Designing a minibinder against a DUF3775 domain-containing protein

Target, a DUF3775 domain-containing protein from Rhodobacterales: MLDISLAKIVRVIALAREYGSDGVSTRRYISELNEDEQSSLVALMWVGRGSYAPDDIEEARRLAVAEHTAPTETYLGGEPQLADMLEDGLDAMEINVADAEDHLRERP

Starting binder, 81 residues in three helices: SEEVERLLRIAKRRLKIARFLIKEGPKNTEEYEEELEKLIEEYINIKQEYEDGGDPEDVIEQLIDLLRQRRNLMFAILQSQ

Co-folded model of the target and the binder:
Amino acid sequence: MLDISLAKIVRVIALAREYGSDGVSTRRYISELNEDEQSSLVALMWVGRGSYAPDDIEEARRLAVAEHTAPTETYLGGEPQLADMLEDGLDAMEINVADAEDHLRERP
Amino acid sequence: SEEVERLLRIAKRRLKIARFLIKEGPKNTEEYEEELEKLIEEYINIKQEYEDGGDPEDVIEQLIDLLRQRRNLMFAILQSQ
């Protein structure tokens, strides 16, 4: 189970995409998350990268804690595809972000 | 066209993220909500044009412009929070 709200995950995705994974705003936001939230982001990225199956998310999070040697914002900032990997992680976990078209496609 | 379909998928994903941030973020974003809804409507119209057999190069240009407008909106949203 991830220990971070969907809203915070989506904000990291947006910051990483618009400012870059290593951008000042992106790094600052990640650095201000608590340790449980940071390890959850790392685990989610690993699932999105294909390193762990979605069912193994708790194992991935425990490893993210155990292998933590650099600031999380530095580690994640070193991944230029961070936003894509986090989005892919959400898709793999079947965590749905509402369809953009939902209320504009009103057809019988 | 494979490129059009790729851009449609990208645009849809980006608009979903923007919409989520606006609806779940700070309550002072009503003007951003209106601007985003216009971009979503534009996306739907471009997708329809492609499905109706529109020129792929014209559709690609429109999608690139849509993504640029969405990016500008996203910068404003992120800076306001």
């Amino acid at each position: 189970m991830l220990d971070i709200s969907l809203a915070k995950i989506v904000r990291v995705i947006a910051l990483a995409r618009e400012y870059g994974s290593d951008g000042v705003s992106t790094r600052r936001y990640i650095s201000e998350l608590n340790e449980d939230e940071q390890s959850s982001l790392v685990a989610l990225m690993w699932v999105g990268r294909g390193s762990y199956a979605p069912d193994d998310i708790e194992e991935a999070r425990r490893l993210a804690v155990a292998e933590h040697t650099a600031p999380t914002e530095t580690y994640l900032g070193g991944e230029p595809q961070l936003a894509d990997m986090l989005e892919d992680g959400l898709d793999a976990m079947e965590i749905n972000v509402a369809d953009a078209e939902d209320h504009l496609r009103e057809r019988p | 066209s494979e490129e059009v379909e790729r851009l449609l998928r990208i645009a849809k994903r980006r608009l979903k993220i923007a919409r989520f941030l606006i609806k779940e973020g700070p309550k002072n974003t009503e003007e951003y909500e209106e601007e985003l809804e216009k971009l979503i409507e534009e996306y739907i119209n471009i997708k329809q044009e492609y499905e109706d057999g529109g020129d792929p190069e014209d559709v690609i240009e429109q999608l690139i412009d849509l993504l640029r407008q969405r990016r500008n909106l996203m910068f404003a949203i992120l800076q306001s929070q």

The site was mostly helical. One target stretch offered nonpolar L6, A7, V10, A14 and L15 alongside R11, R17, E18 and Y19. Another supplied acidic E87 and D91, followed by residues N96 to R107. All structures were computed, as was every judgment that binding rose, fell or held steady; nothing was measured.

Each mutant was built from and compared with the reference, the best design so far, initially the starting binder. Mutations always refer to the binder.

1. R14E, L15I and E37S in the binder weakened predicted binding. On helix 1, E14 replaced a like-charge pairing with a salt bridge to target R17, but sat near acidic target E18. I15 lost a faint contact with target A100, and S37, on helix 2, lost the hydrogen bond to target H103. The new salt bridge evidently did not secure a net gain.

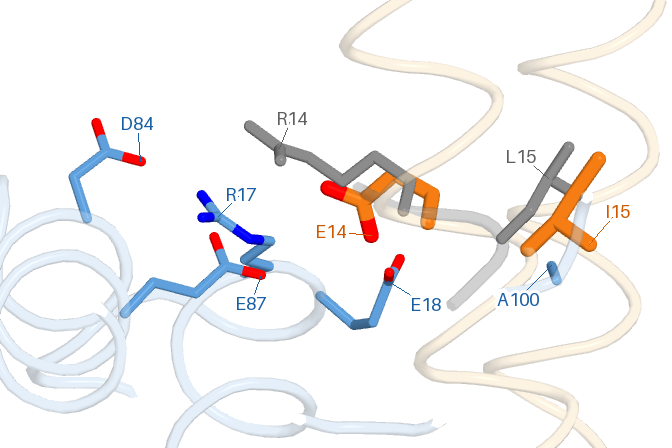
R14E and L15I near target R17, E18 and A100, with old side chains gray, new ones orange and target residues blue. Only one of the repeated predictions is pictured each time, with dashes for its possible hydrogen bonds; a bond that most other predictions lack is treated as absent in the text.

2. The interface after R14W, F20M and M74K was predicted to be far less stable, and the binder could not be placed reliably. F20, on helix 1, had covered target L6, A7, V10 and V97, while M74, on helix 3, had rested against target A14 and E18. Losing the ring or putting a charge beside A14 may have spoiled nonpolar packing.

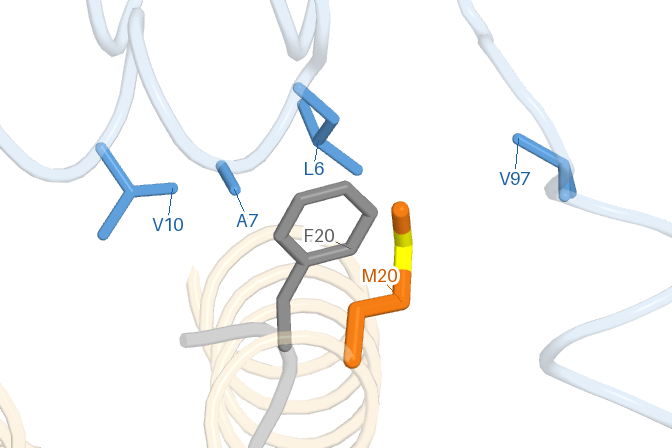
F20M with target L6, A7, V10 and V97.

3. K16Y, E37K and F75I stabilized the modelled complex, and this mutant became the reference. K16 had hydrogen-bonded to the backbone of target V97; Y16 instead lay against target A98, D102 and L104, perhaps offering a broader packing surface. K37 lost contact with target H103, and I75 only grazed target E18 and Y19. No mutation could be credited alone.

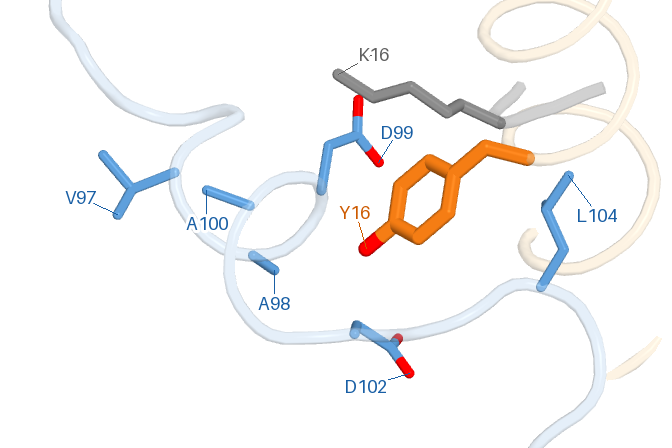
K16Y with target V97, A98, D102 and L104.

4. With E33R, I44F and Q79E in place, the binder was expected to bind about as before. F44, on helix 2, met target R105 just as isoleucine had. E79 gained a hydrogen bond to target Y19, and position 33 stayed off the interface. The reference was retained.

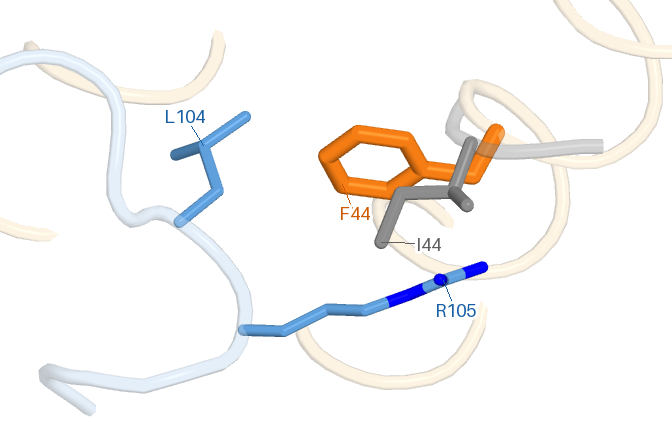
I44F with target L104 and R105.

5. For R19Q, K37Q and I44F, the predicted binding outlook was positive, and all were carried forward. F44 now reached target L104 as well as R105, plausibly improving nonpolar packing. Q19 gave up arginine's hydrogen bonds to the backbone of target H103 and L104, and position 37 remained out of contact. Since I44F had also appeared in a neutral mutant, its benefit may have depended on its companions.

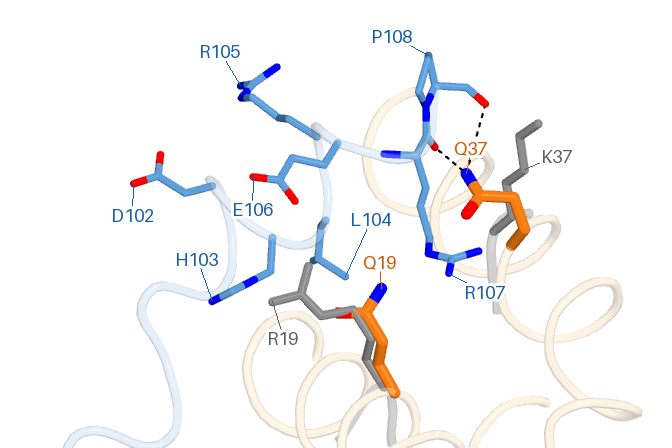
R19Q and K37Q near target H103, L104 and R107.

6. I40R, R70K and M74I in the binder greatly weakened predicted binding, leaving no dependable model of the complex. I40 had rested on target L104, a poor partner for a charged arginine. R70 had formed a salt bridge with target E18, and M74 had covered target A14 and E18, so both parts of the site may have suffered.

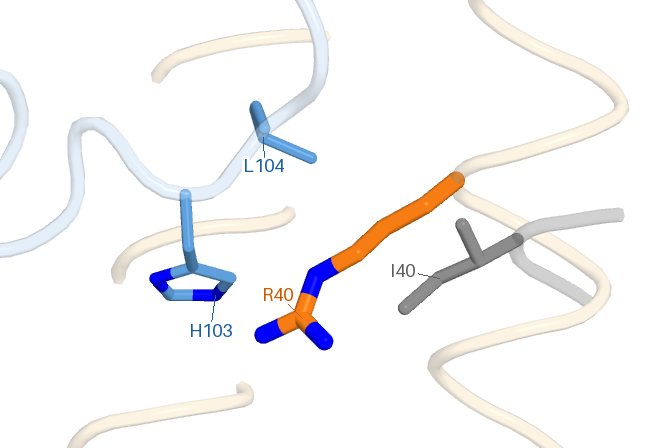
I40R with target H103 and L104.

7. The modelled interface after V4A, R13K and M74S was far less stable. R13 had bridged target E87 and D91, whereas K13 reached only D91. The small, polar S74 kept contact with target E18 but left A14, suggesting a packing gap. Position 4 lay outside the interface.

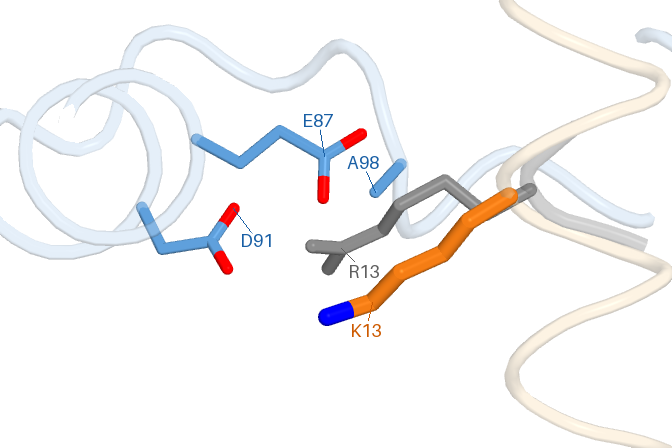
R13K with target E87 and D91.

8. L15F, E24R and F44Y strongly destabilized the predicted complex, whose arrangement became uncertain. L15 and E24 had only brushed target L104 and A7, respectively, while F44 had lain against target L104 and R105. Extra bulk at 15 or a hydroxyl at 44 might have fitted poorly, but the contacts could not settle this.

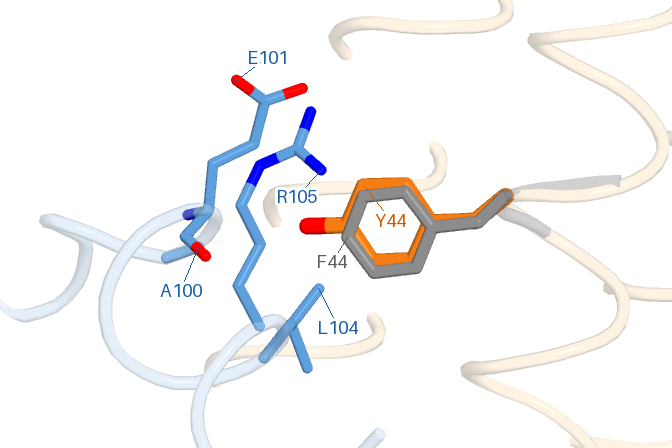
F44Y, laid onto the earlier design's pose, with target L104 and R105.

9. Carrying E33D, Q37R and R70D, the binder was expected to bind much more loosely. D70 lost the salt bridge to target E18, a likely cost of replacing a long base with a short acid. R37 gained contact with target P108, without rescuing the mutant, and D33 remained out of contact.

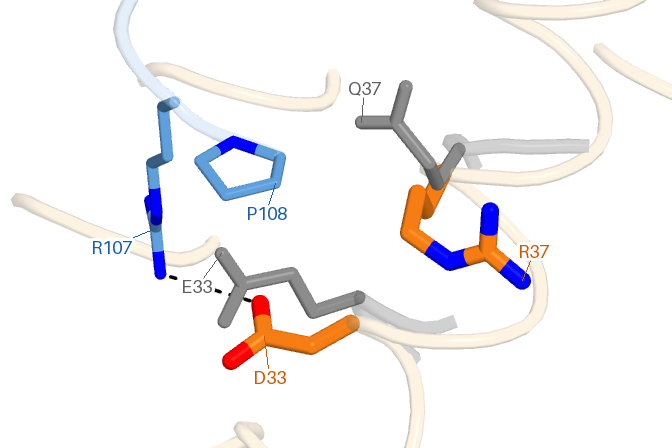
Q37R and E33D near target R107 and P108.

10. For K12A, F20I and Q81S, the computed outlook was strongly negative. I20 kept target L6 and V10 but lost A7, so a branched chain may have covered this patch less well than a ring. A12 gave up lysine's packing against target E101. At the binder's C-terminus, S81 preserved the hydrogen bond to target R11.

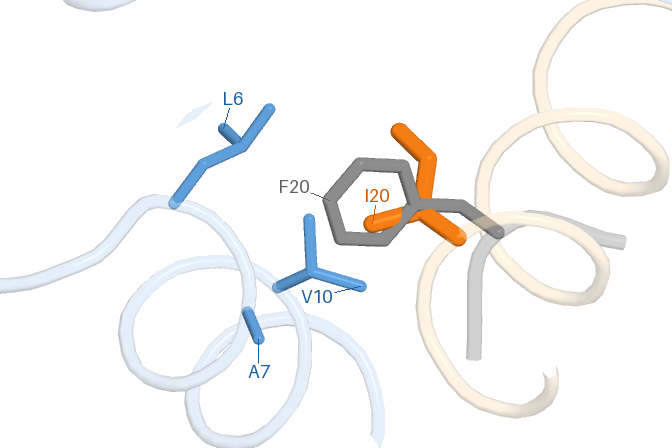
F20I with target L6, A7 and V10.

11. F20D, E33F and Q81E in the binder sharply weakened predicted binding, and no trustworthy placement emerged. Position 33 had made no steady contact, and Q81 had hydrogen-bonded to target R11. F20D was the likeliest cause, since a carboxylate against target L6, A7 and V10 would shed water without gaining a polar partner.

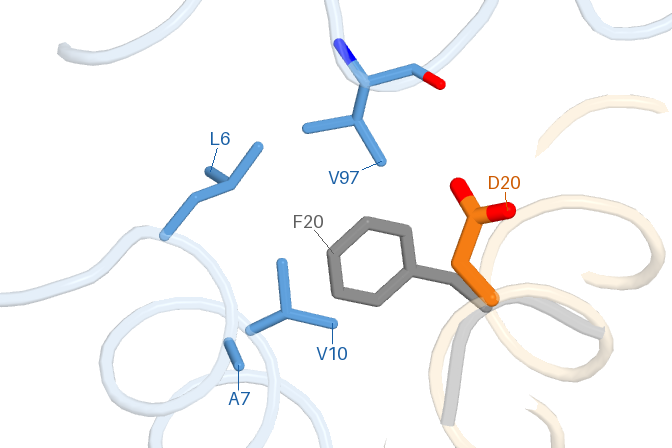
F20D, laid onto the earlier design's pose, with target L6, A7 and V10.

12. The interface after I17Y, I75Y and L78E was predicted to be much less stable, with the binder's position unresolved. L78, on helix 3, had nestled among target A14, L15, E18 and Y19, where glutamate would bring charge to nonpolar groups and another acid. I17 and I75 had made only light contacts, though tyrosines might have crowded them.

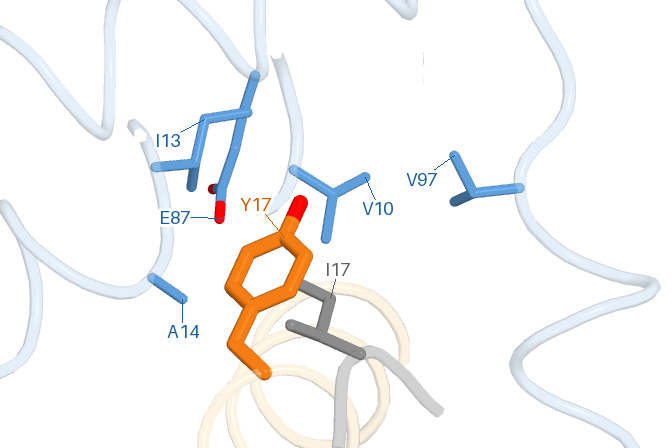
I17Y with target V10, I13, E87 and V97.

13. R13K, I17D and I40V severely destabilized the modelled complex, and no reliable arrangement was found. I17 had sat near target V10, I13, E87 and V97, nonpolar and acidic surroundings ill suited to aspartate. The other mutations shortened the side chains facing target E87 and D91 (position 13) and L104 (position 40).

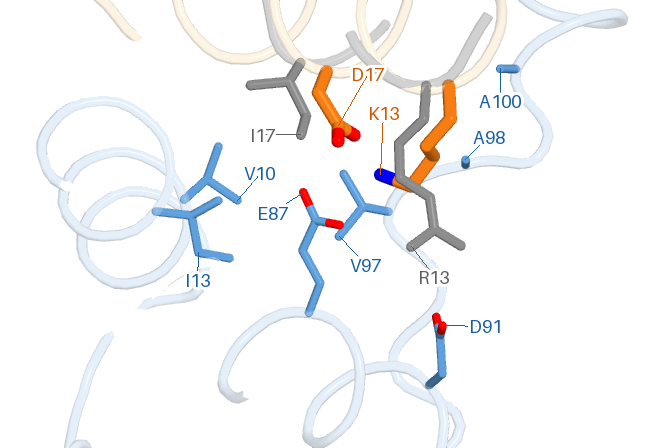
R13K and I17D, laid onto the earlier design's pose, with target V10, I13, E87 and D91.

14. With K12A, G25M and N72V in place, the binder was predicted to bind more tightly, and this mutant became the reference. A12 only skimmed the target, while M25 and V72 made no steady contact. Elsewhere, binder E24, Y43 and Q81 gained packing against target A7, E101 and R11, respectively, so the benefit may have been indirect. K12A's presence here shifted suspicion for mutant 10 toward its other mutations.

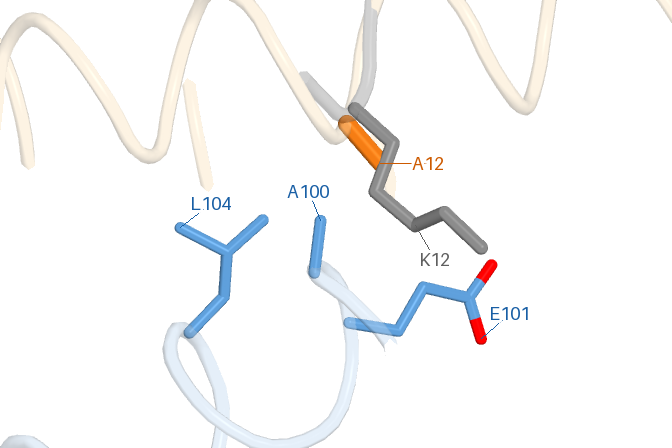
K12A with target A100, E101 and L104.

15. For R13K, Q48K and Q81S, the predicted outlook was neutral, and the reference stood. K13 again lost target E87 but held D91. S81 kept the hydrogen bond to target R11 with less packing, and K48 lay off the interface. R13K and Q81S thus looked tolerable, pointing to their companions in mutants 7, 10 and 13.

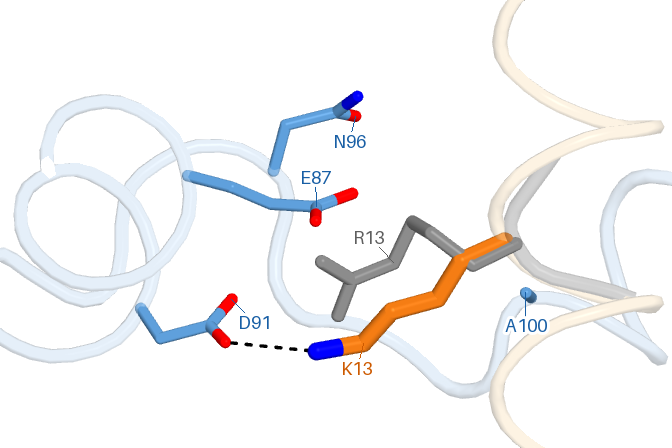
R13K with target E87, D91 and N96.

16. R13K, F20I and R71K in the binder greatly weakened predicted binding. K13 behaved as in mutant 15. K71 kept the salt bridge to target E18 but lost the hydrogen bond to its backbone. I20 still touched target L6, A7 and V10, so the contacts did not explain the size of the loss, although F20I had now appeared in two steep declines.

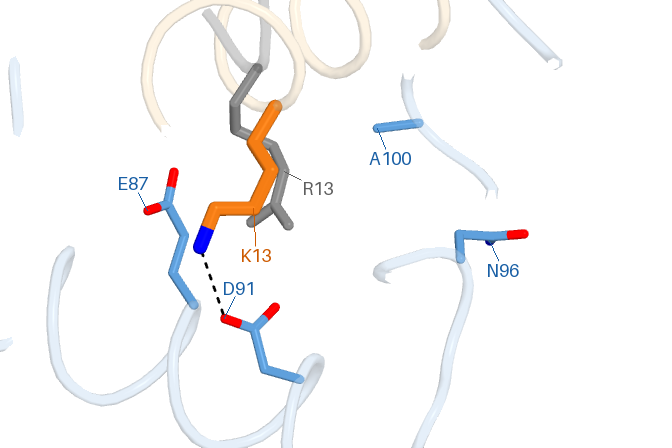
R13K with target E87, D91 and A100.

17. The computed interface after L15I, F20M and L78V was far less stable, and the binder's placement was doubtful. These residues had contacted target L104, the L6/A7/V10 patch and the A14/L15/E18/Y19 patch, respectively. All the replacements were nonpolar, which suggested that shape and reach mattered too. Isoleucine and valine also favor helices less than leucine does.

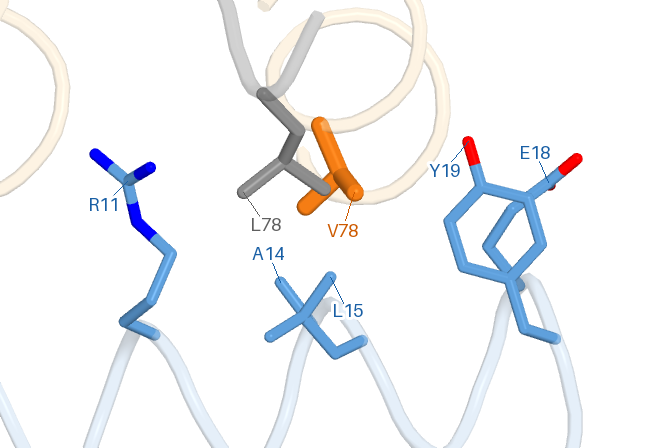
L78V with target A14, L15, E18 and Y19.

18. Q19L, R71K and Q81S destabilized the predicted complex. L19 lost glutamine's contact with target R107 and only grazed target H103 and L104. K71 kept both the salt bridge and the backbone hydrogen bond to target E18, and S81 still bonded to target R11. Given the earlier tolerance of Q81S, positions 19 and 71 were the likelier causes.

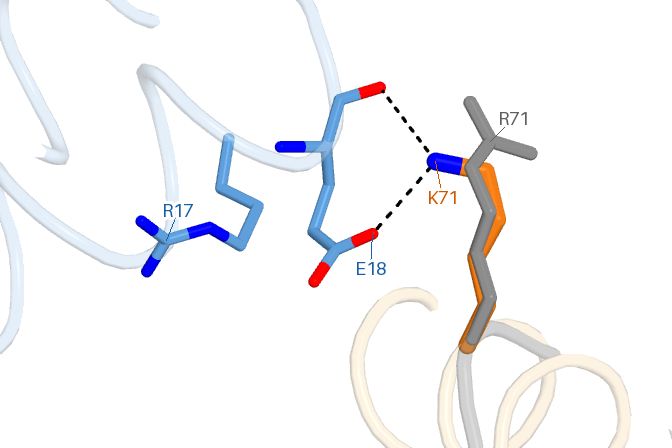
R71K with target R17 and E18.

19. Carrying A12T, Y16F and K47D, the binder was expected to bind more loosely. T12 gained packing against target L104, but F16, lacking a hydroxyl, lost the hydrogen bond tyrosine had by then formed with target N96. D47 lost the salt bridge to target E101, and binder Y43 also left that residue. Either polar loss could have contributed.

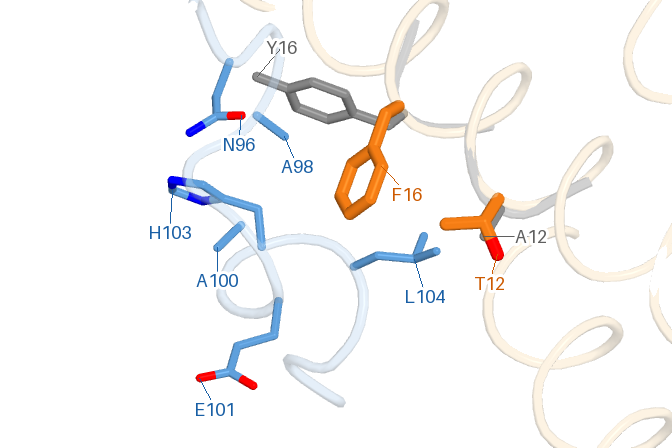
Y16F and A12T with target N96, H103 and L104.

The best design overall was mutant 14, which carried K12A, K16Y, R19Q, G25M, E37Q, I44F, N72V and F75I. Its interface was modelled with confidence, and its predicted binding was far better than that of the start.

Final binder: SEEVERLLRIAARRLYIAQFLIKEMPKNTEEYEEELQKLIEEYFNIKQEYEDGGDPEDVIEQLIDLLRQRRVLMIAILQSQ

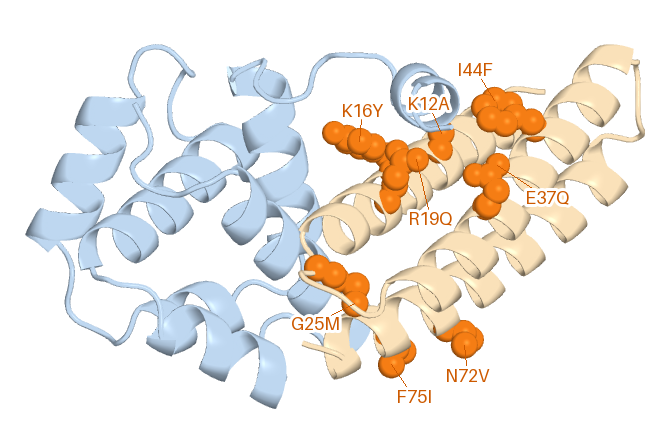
The final complex, with the target pale blue, the binder pale orange and side chains that differ from the start as orange spheres.

Because mutations came in groups, the lessons for individual positions remained inferences. The predictions favored well-shaped nonpolar side chains on the binder: F20 over target L6, A7 and V10, M74 and L78 around target A14, and L15, I40 and F44 against target L104. Every mutant that altered position 20, 74 or 78 fared far worse.

Around this packing, the predictions favored bases facing the target's acids: R70 and R71 at E18, K47 at E101, and R13 at E87 and D91, though lysine could serve at 13. They also favored a tyrosine at 16 able to bond to target N96, and a polar residue at 81 for target R11. The changes to avoid were charges in the nonpolar patches, acids at 47 or 70, and seemingly conservative swaps that removed the ring at 20 or shortened the leucine at 78.